Binder design review: Stress responsive A/B Barrel Domain protein

The target was the Stress responsive A/B Barrel Domain protein from Planctomycetia.

Target sequence: MKRLYRNLLCLSATLMAASMVGGADAEADDHAAKSGKVLRHAVFFAFKDSSSAEDVQGVVDAFEALPSKIDSIQGFQWGTDNSPEGLADGFTHAFVLSFADEAGRAKYLPHPEHAAFGGVLRPHMKEVFVVDYWGDDSKDDLEKQLKHAVFFKFKDDAAAQDIQTVEEAFAALPAKIDSIKAFEWGVNNSPEKHDDGFTHCFMVTFDSEAGREKYLPHADHLAFVEVLKPVLDKVRVIDFWAK

Starting binder: MNLEEFLEAVRRVLEVNEEWLEELERRGAAGDEELVAYVIDSIIAELESMVESYLYEQARERRRRGEQ

Predicted structure:
Amino acid sequence: MKRLYRNLLCLSATLMAASMVGGADAEADDHAAKSGKVLRHAVFFAFKDSSSAEDVQGVVDAFEALPSKIDSIQGFQWGTDNSPEGLADGFTHAFVLSFADEAGRAKYLPHPEHAAFGGVLRPHMKEVFVVDYWGDDSKDDLEKQLKHAVFFKFKDDAAAQDIQTVEEAFAALPAKIDSIKAFEWGVNNSPEKHDDGFTHCFMVTFDSEAGREKYLPHADHLAFVEVLKPVLDKVRVIDFWAK
Amino acid sequence: MNLEEFLEAVRRVLEVNEEWLEELERRGAAGDEELVAYVIDSIIAELESMVESYLYEQARERRRRGEQ
């Protein structure tokens, strides 16, 4: 324990050159909270057929209780899948937590209350899917938030430049499709390895099902799909009303 | 993310590890090696993910500057 602790302190001492930036100690605690930038922890469950609706509700209640028990959780949204596309792969429940930064997630993941939640979850969980990414909380207070969570796994031979073209083409859609009320995307950085090889999350927010209905067949969205298809291995889509 | 921001993010995670180690010592966790290992492994996984993300972003940035 103390030898590992000292080794991590030696790593910190190696970072002493960064402290020459000035004010690093005083500003470090402020930077993660100010920018609108948040670390999203997106968690999806499929439940066992043998688990009742009451069992599943117990899991939901236990997860909803975590923000009051773990102070690094700065945001918490959840809902049940309502995607019309049939691409949810059996995942029925979505939970999107937000941390100020990796330090907040580092407080969360080994927390005893998180472990206790794991104990409530495991008897009922068939499968878990986790993708973490950097998002933007500037629109988290929208009154109506229909989340359209899109995950990509790219072909093993996809060129990095072609993946970057996809990223840029998707990110261009909010300027072209006015039913998109918020948009964020990122590359998976979860330390938990429950991502099934999905490397990208694009989180599109609508304020209504009608907005989603305009988006899906929109010419600019269809043009994006043609850019995506040559490099895409698998897509997963989970939509939910965030509450 | 520039290097200075990345190094500061790493420093914040190392401070969290210090806080966890001190809490484990206060609890007298000498006989709970699995809990100690779990906490340490969580921080290690966090740091590994941070390095991977930083290097990915640096490669993406170089492509944007060098391949236009």

All structures and changes in binding described here were computed, and none was measured.

After trial 1 changed the binder's V to S at position 36 and Y to Q at position 38, it was predicted to hold the target far more loosely than the starting design. Both sit in the second helix, where V36 had no lasting contact and Y38 rested on target P110 and hydrogen-bonded to the backbone of target L109. The variant could not be placed reliably, and both edits were dropped.

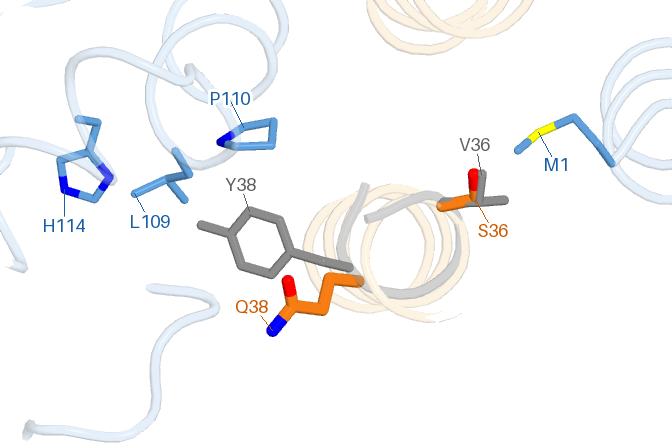
Y to Q at position 38 and V to S at position 36, overlaid on the earlier pose near target L109, P110 and H114, with old side chains gray, new ones orange and target residues blue. The close-ups each come from a single predicted structure, whose polar contacts are dashed; the text follows the consensus of the predictions, so the two can differ.

Trial 2 changed L to M at position 14, E to K at position 19 and V to A at position 36, which in this model left the binder far worse at binding. Of these, only E19, in the first helix, had even grazed the target, at K107. A lysine there might repel K107, but no dependable pose emerged to support that reading.

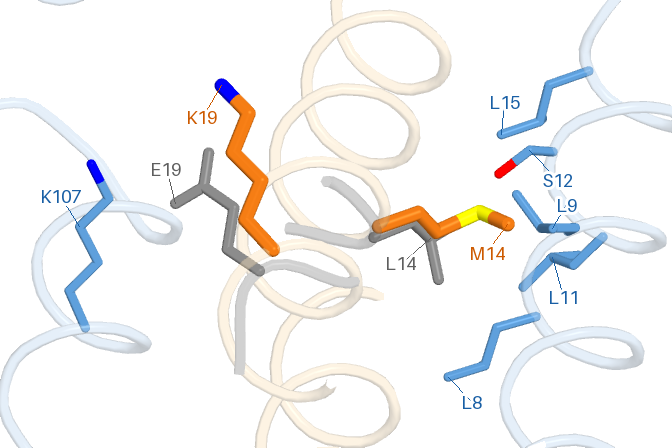
E to K at position 19 and L to M at position 14, overlaid on the earlier pose near target L11, L15 and K107.

Trial 3, E to P at position 18 and E to Y at position 46, was computed as far worse than the starting design. The binder's E46, in the second helix, had lain against target E102 and formed a salt bridge with target R105, which tyrosine cannot do. E18 had no steady contact, but proline tends to break a helix. Either could explain why the binder's placement became uncertain.

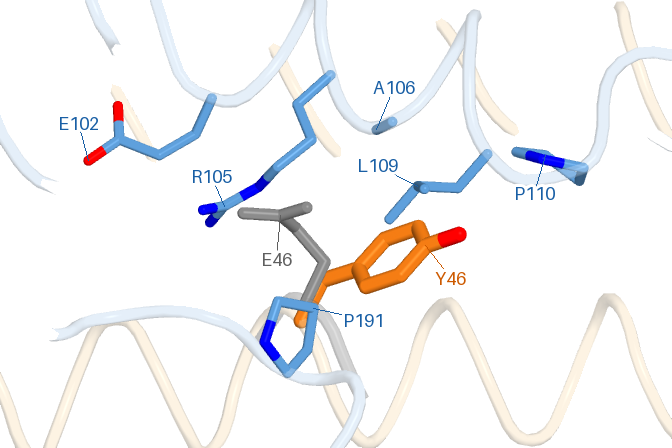
E to Y at position 46, with target E102, R105, A106 and P191.

With R to F at position 12 and Y to E at position 38, the trial 4 binder was predicted to grip far more loosely than the starting design. The edits removed the first-helix arginine that paired with target D101 and the ring that lay on target P110. There was no trustworthy pose, and the blame could not be divided.

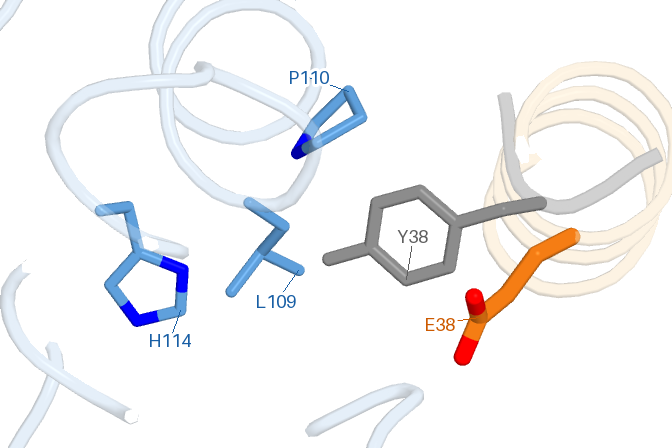
Y to E at position 38, overlaid on the earlier pose near target L109, P110 and H114.

In trial 5, E to Q at position 52, R to F at position 60 and E to P at position 67 appeared to worsen modelled binding. In the second helix, position 60 traded a salt bridge to target E167 and contact with target W185 for packing on target A160 and Q164. Position 52 lost its faint touch on target K193, and position 67 stayed clear. The binder shifted, and its R63 lost a hydrogen bond to target Q164. New nonpolar contacts elsewhere seemingly did not cover these losses.

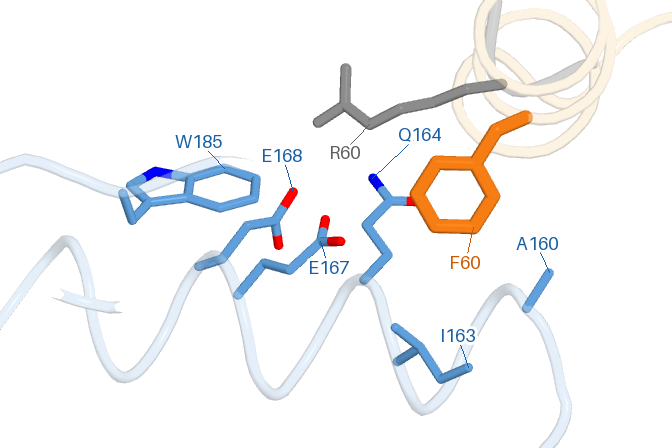
R to F at position 60, with target A160, Q164, E167 and W185.

Trial 6 combined R to E at position 12, R to L at position 60 and R to A at position 63, and its computed binding fell far below the starting design's. These arginines had engaged target D101, E167 and Q164, respectively. Stripping positive charge from acidic partners was a plausible cause, though the variant gave no reliable pose.

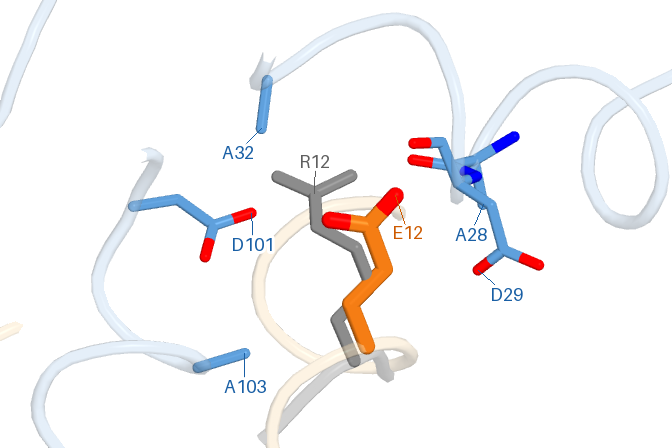
R to E at position 12, overlaid on the earlier pose near target D29, D101 and A103.

After trial 7 changed F to H at position 6 and R to I at position 11, the binder was predicted to hold on more tightly than the starting design. Neither first-helix position had made steady contact. H6 still made none, but I11 now packed on target L15, in a shifted pose that took the binder's V13 off target A103. The new hydrophobic contact may have helped, although it was not tested alone. Both edits were kept, making this the best design so far.

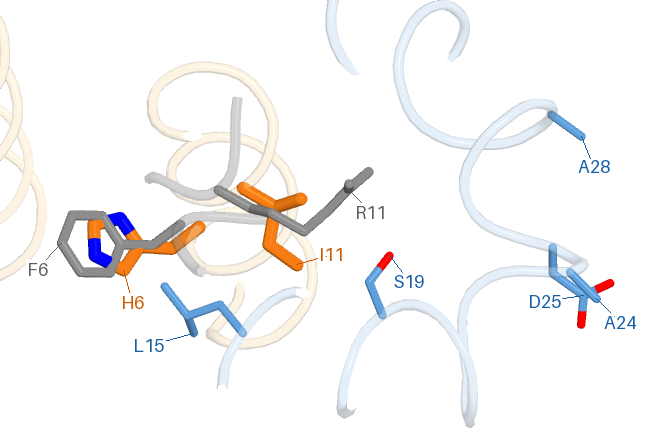
R to I at position 11 and F to H at position 6, with target L15, S19, A24 and D25.

Trial 8 made W to I at position 20 and R to A at position 63, leaving the modelled binder worse at binding than the best design so far. In the first helix, I20 kept target K107 and P110 but lost H111, P112 and the hydrogen bond to the A106 backbone. A63 no longer reached target A160 or Q164. As the pose moved, the binder's R27 gained a salt bridge to target E113, while its Y38 and Y56 lost hydrogen bonds.

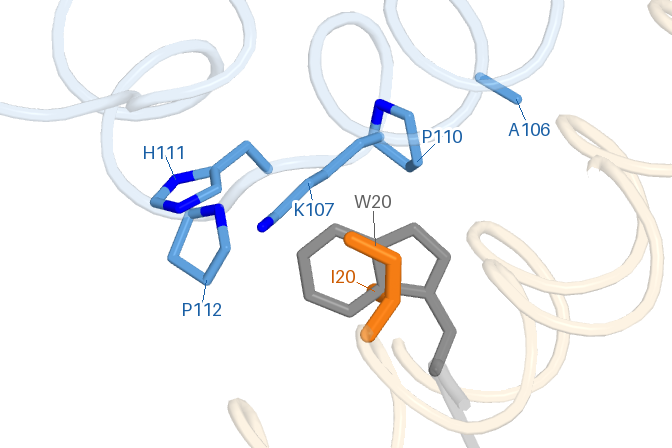
W to I at position 20, with target A106, K107, P110, H111 and P112.

For trial 9, R to Q at position 12 and R to A at position 64, the prediction was worse than for the best design so far. Neutral Q12 only brushed target D101 and A103, while position 64 grazed target Q164 both before and after. The binder shifted, and its W20 lost the hydrogen bond to target A106. The missing salt bridge to D101 was the likeliest cause.

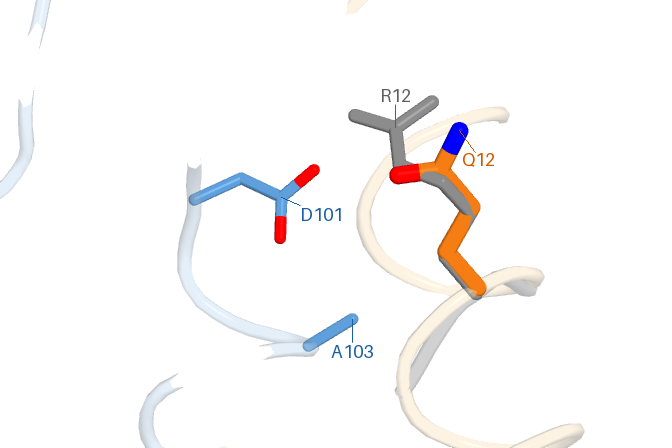
R to Q at position 12, with the old binder overlaid on the new pose beside target D101 and A103.

Once trial 10 had changed I to L at position 11 and R to E at position 12, the binder was expected to hold more loosely than the best design so far. In the altered pose, L11 lacked isoleucine's contact with target L15, and E12 brought negative charge close to target D30 and D101. Both lost packing and repulsion could have contributed.

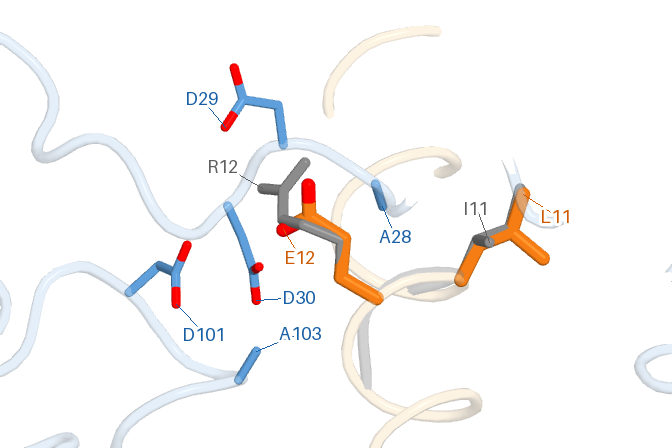
R to E at position 12 and I to L at position 11, with the old binder overlaid on the new pose beside target D30, D101 and A103.

In trial 11, W to L at position 20 and V to I at position 39 appeared to improve modelled binding over the best design so far. L20 gave up the hydrogen bond to target A106 and contact with P112, but kept target K107, P110 and H111. Position 39, in the second helix, still only skimmed target P110. The pose shifted, bringing the binder's V13 back to target A103 and its R27 to target P112 and E113, though its Y38 lost the hydrogen bond to target L109. Unlike isoleucine in trial 8, leucine retained H111, and it also suits helices better, but the accompanying edits differed. Both edits were carried forward.

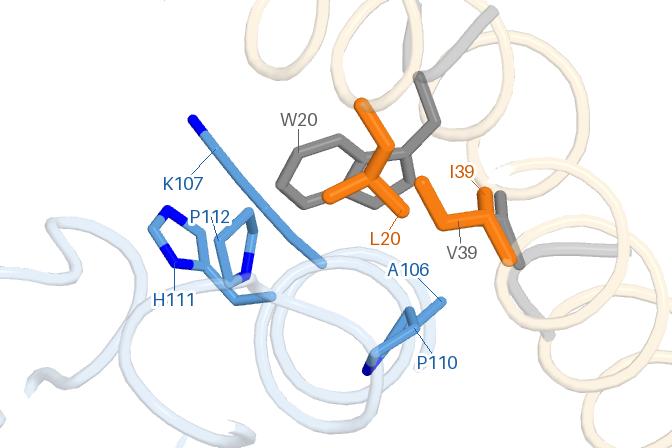
W to L at position 20 and V to I at position 39, with target K107, P110, H111 and P112.

Trial 12, E to D at position 5 and V to I at position 13, was computed as far worse than the new best design so far. In the first helix, position 5 moved from grazing target K34 to resting on target H31. I13 kept valine's contacts with target E102 and A103 and added A106. The binder shifted, but the contacts did not explain so large a drop.

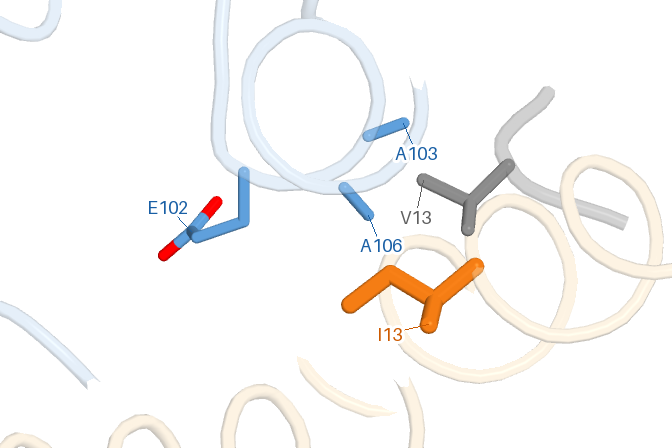
V to I at position 13, with target E102, A103 and A106.

After trial 13 changed E to A at position 4, E to F at position 8 and V to Y at position 16, the predicted hold was far looser than that of the best design so far. All lie in the first helix. A4 lost contact with target M20, and F8 only brushed target M16. Y16 kept target A103 and K107 but exchanged A106 for G104, and the binder's L20 came off target K107. The bulky ring may have pushed the helix out of place.

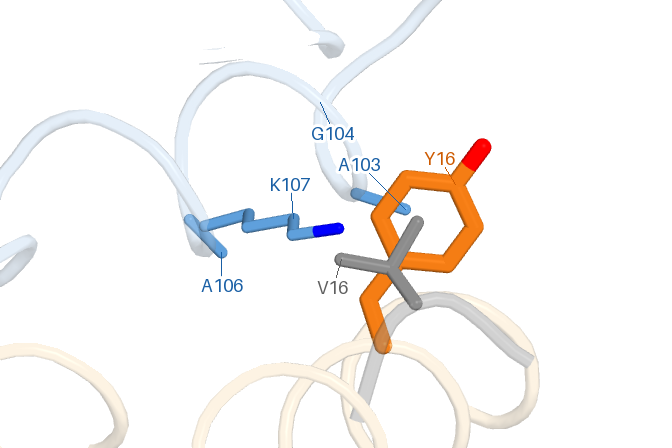
V to Y at position 16, with target A103, G104, A106 and K107.

Trial 14 made E to H at position 4 and M to L at position 50, which in the model left binding worse than in the best design so far. H4 lost contact with target M20, while L50, in the second helix, lay on target E102 as methionine had. The shifted binder even gained a salt bridge from its E48 to target R6, so the contacts offered no clear explanation.

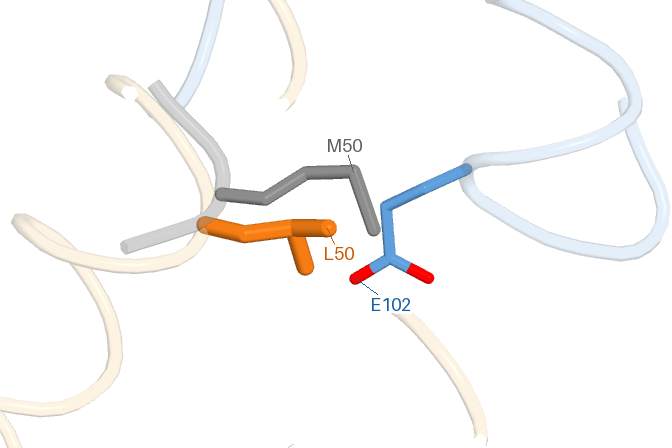
M to L at position 50, with target E102.

Against the best design so far, trial 15, R to Y at position 27 and M to R at position 50, was predicted to be far worse. Y27, in the first helix, lost target P112 and the salt bridge to E113, and settled on H111, which the binder's L20 left as the pose changed. R50 formed a salt bridge with target E102, but this apparently could not offset the disruption.

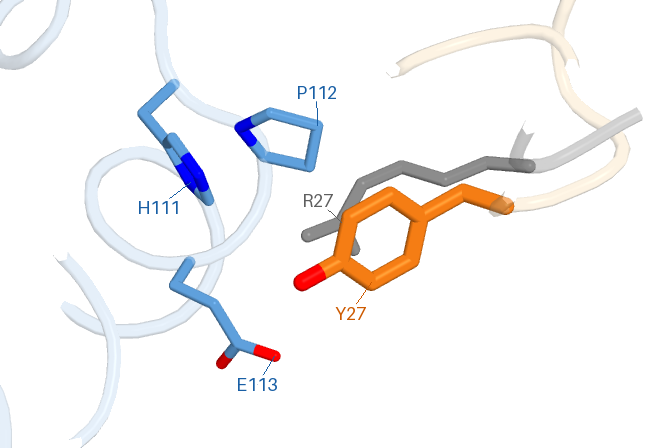
R to Y at position 27, with target H111, P112 and E113.

With A to L at position 29, Y to E at position 38 and Y to R at position 56, the trial 16 binder was predicted to hold more tightly than the best design so far. L29, in a loop, made no steady contact, and E38 only grazed target P110. In the second helix, R56 kept tyrosine's packing on target V187 and added a hydrogen bond to the backbone of target N188, a possible source of the gain. The binder's L24 also reached target P112. Glutamate at position 38 had featured in trial 4 too, so it was not always ruinous, at least with R12 intact and the tyrosine's hydrogen bond already gone. All three edits were kept.

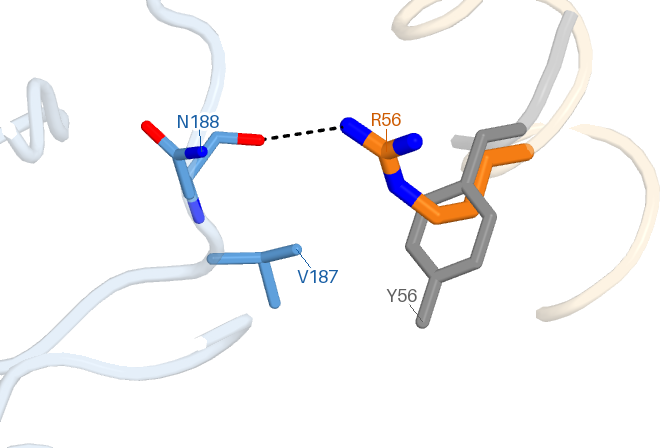
Y to R at position 56, with target V187 and N188.

In trial 17, E to D at position 8 and V to L at position 13 appeared to weaken modelled binding relative to the updated best design so far. Position 8 stayed clear of the target. Where valine had sat against target E102, A103 and A106, leucine made only glancing contact, and the binder moved. With trial 12, this suggested a site that suits valine's size, though neither replacement was tried alone.

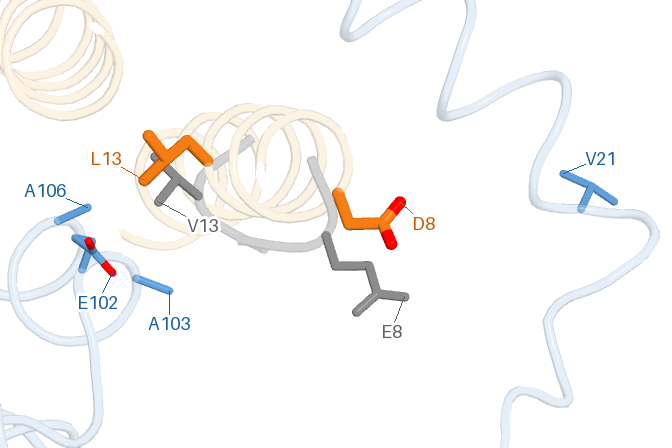
V to L at position 13 and E to D at position 8, with target V21, E102, A103 and A106.

Trial 18, R to T at position 12 and D to Q at position 41, was computed as worse than the best design so far. T12 lost the salt bridge to target D101 and only brushed target A103. Q41, in the second helix, lost aspartate's salt bridge to target R6. The binder shifted, and removing both charge pairs probably explained the decline.

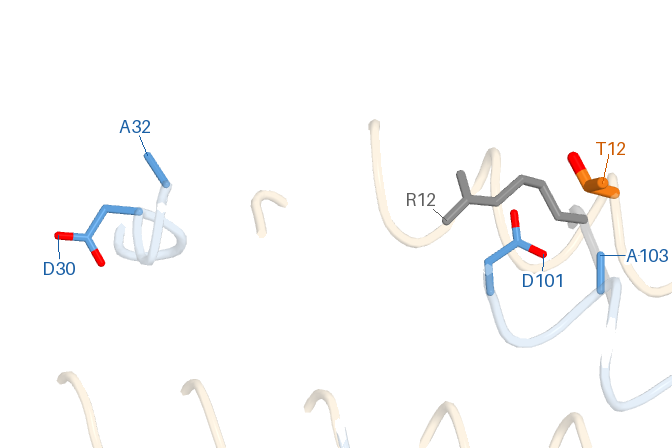
R to T at position 12, with target D30, D101 and A103.

The best design overall came from trial 16 and carried H6, I11, L20, L29, E38, I39 and R56. It was predicted to bind far better than the starting design, with a confidently modelled interface.

Final binder: MNLEEHLEAVIRVLEVNEELLEELERRGLAGDEELVAEIIDSIIAELESMVESYLREQARERRRRGEQ

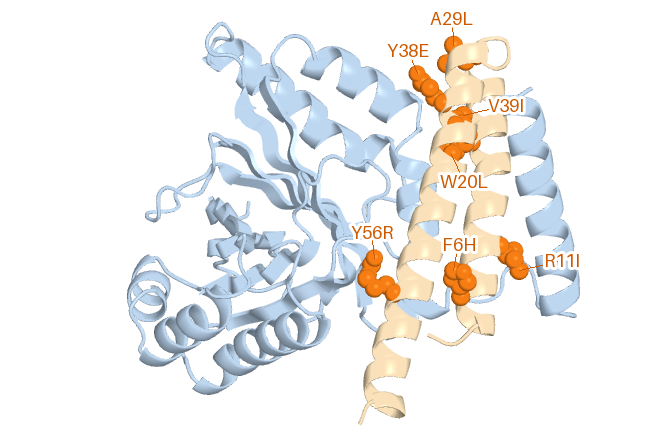
The whole final complex, with the target pale blue, the binder pale orange and side chains that differ from the start as orange spheres.

For this target, the predictions favored compact nonpolar side chains along the binder's first helix. Binder V13 and V16 covered the target helix around A103 and A106, while binder L20 and L24 lay along the target's K107 to P112 stretch. Binder L7, I11 and L14 packed on the target's segment from C10 to M20, with I11 ending up on A17. From the second helix, binder I39 and S42 met target P110, and binder M50 met target E102.

The predictions also favored complementary charges around that packing: binder R12 with target D101, R27 with E113 and R60 with E167, and acidic binder E19, D41, E46 and E52 with target K107, R6, R105 and K193, respectively. Binder S49 and R56 supplied hydrogen bonds to the target backbone at N189 and N188.

Every trial that replaced binder R12 fared worse in the model, making its removal the clearest thing to avoid. The predictions also disfavored larger residues at binder positions 13 and 16, and the loss of charge at 27, 41, 46 or 60. Because edits always came in groups, these preferences remain inferences, strongest where a pattern repeated.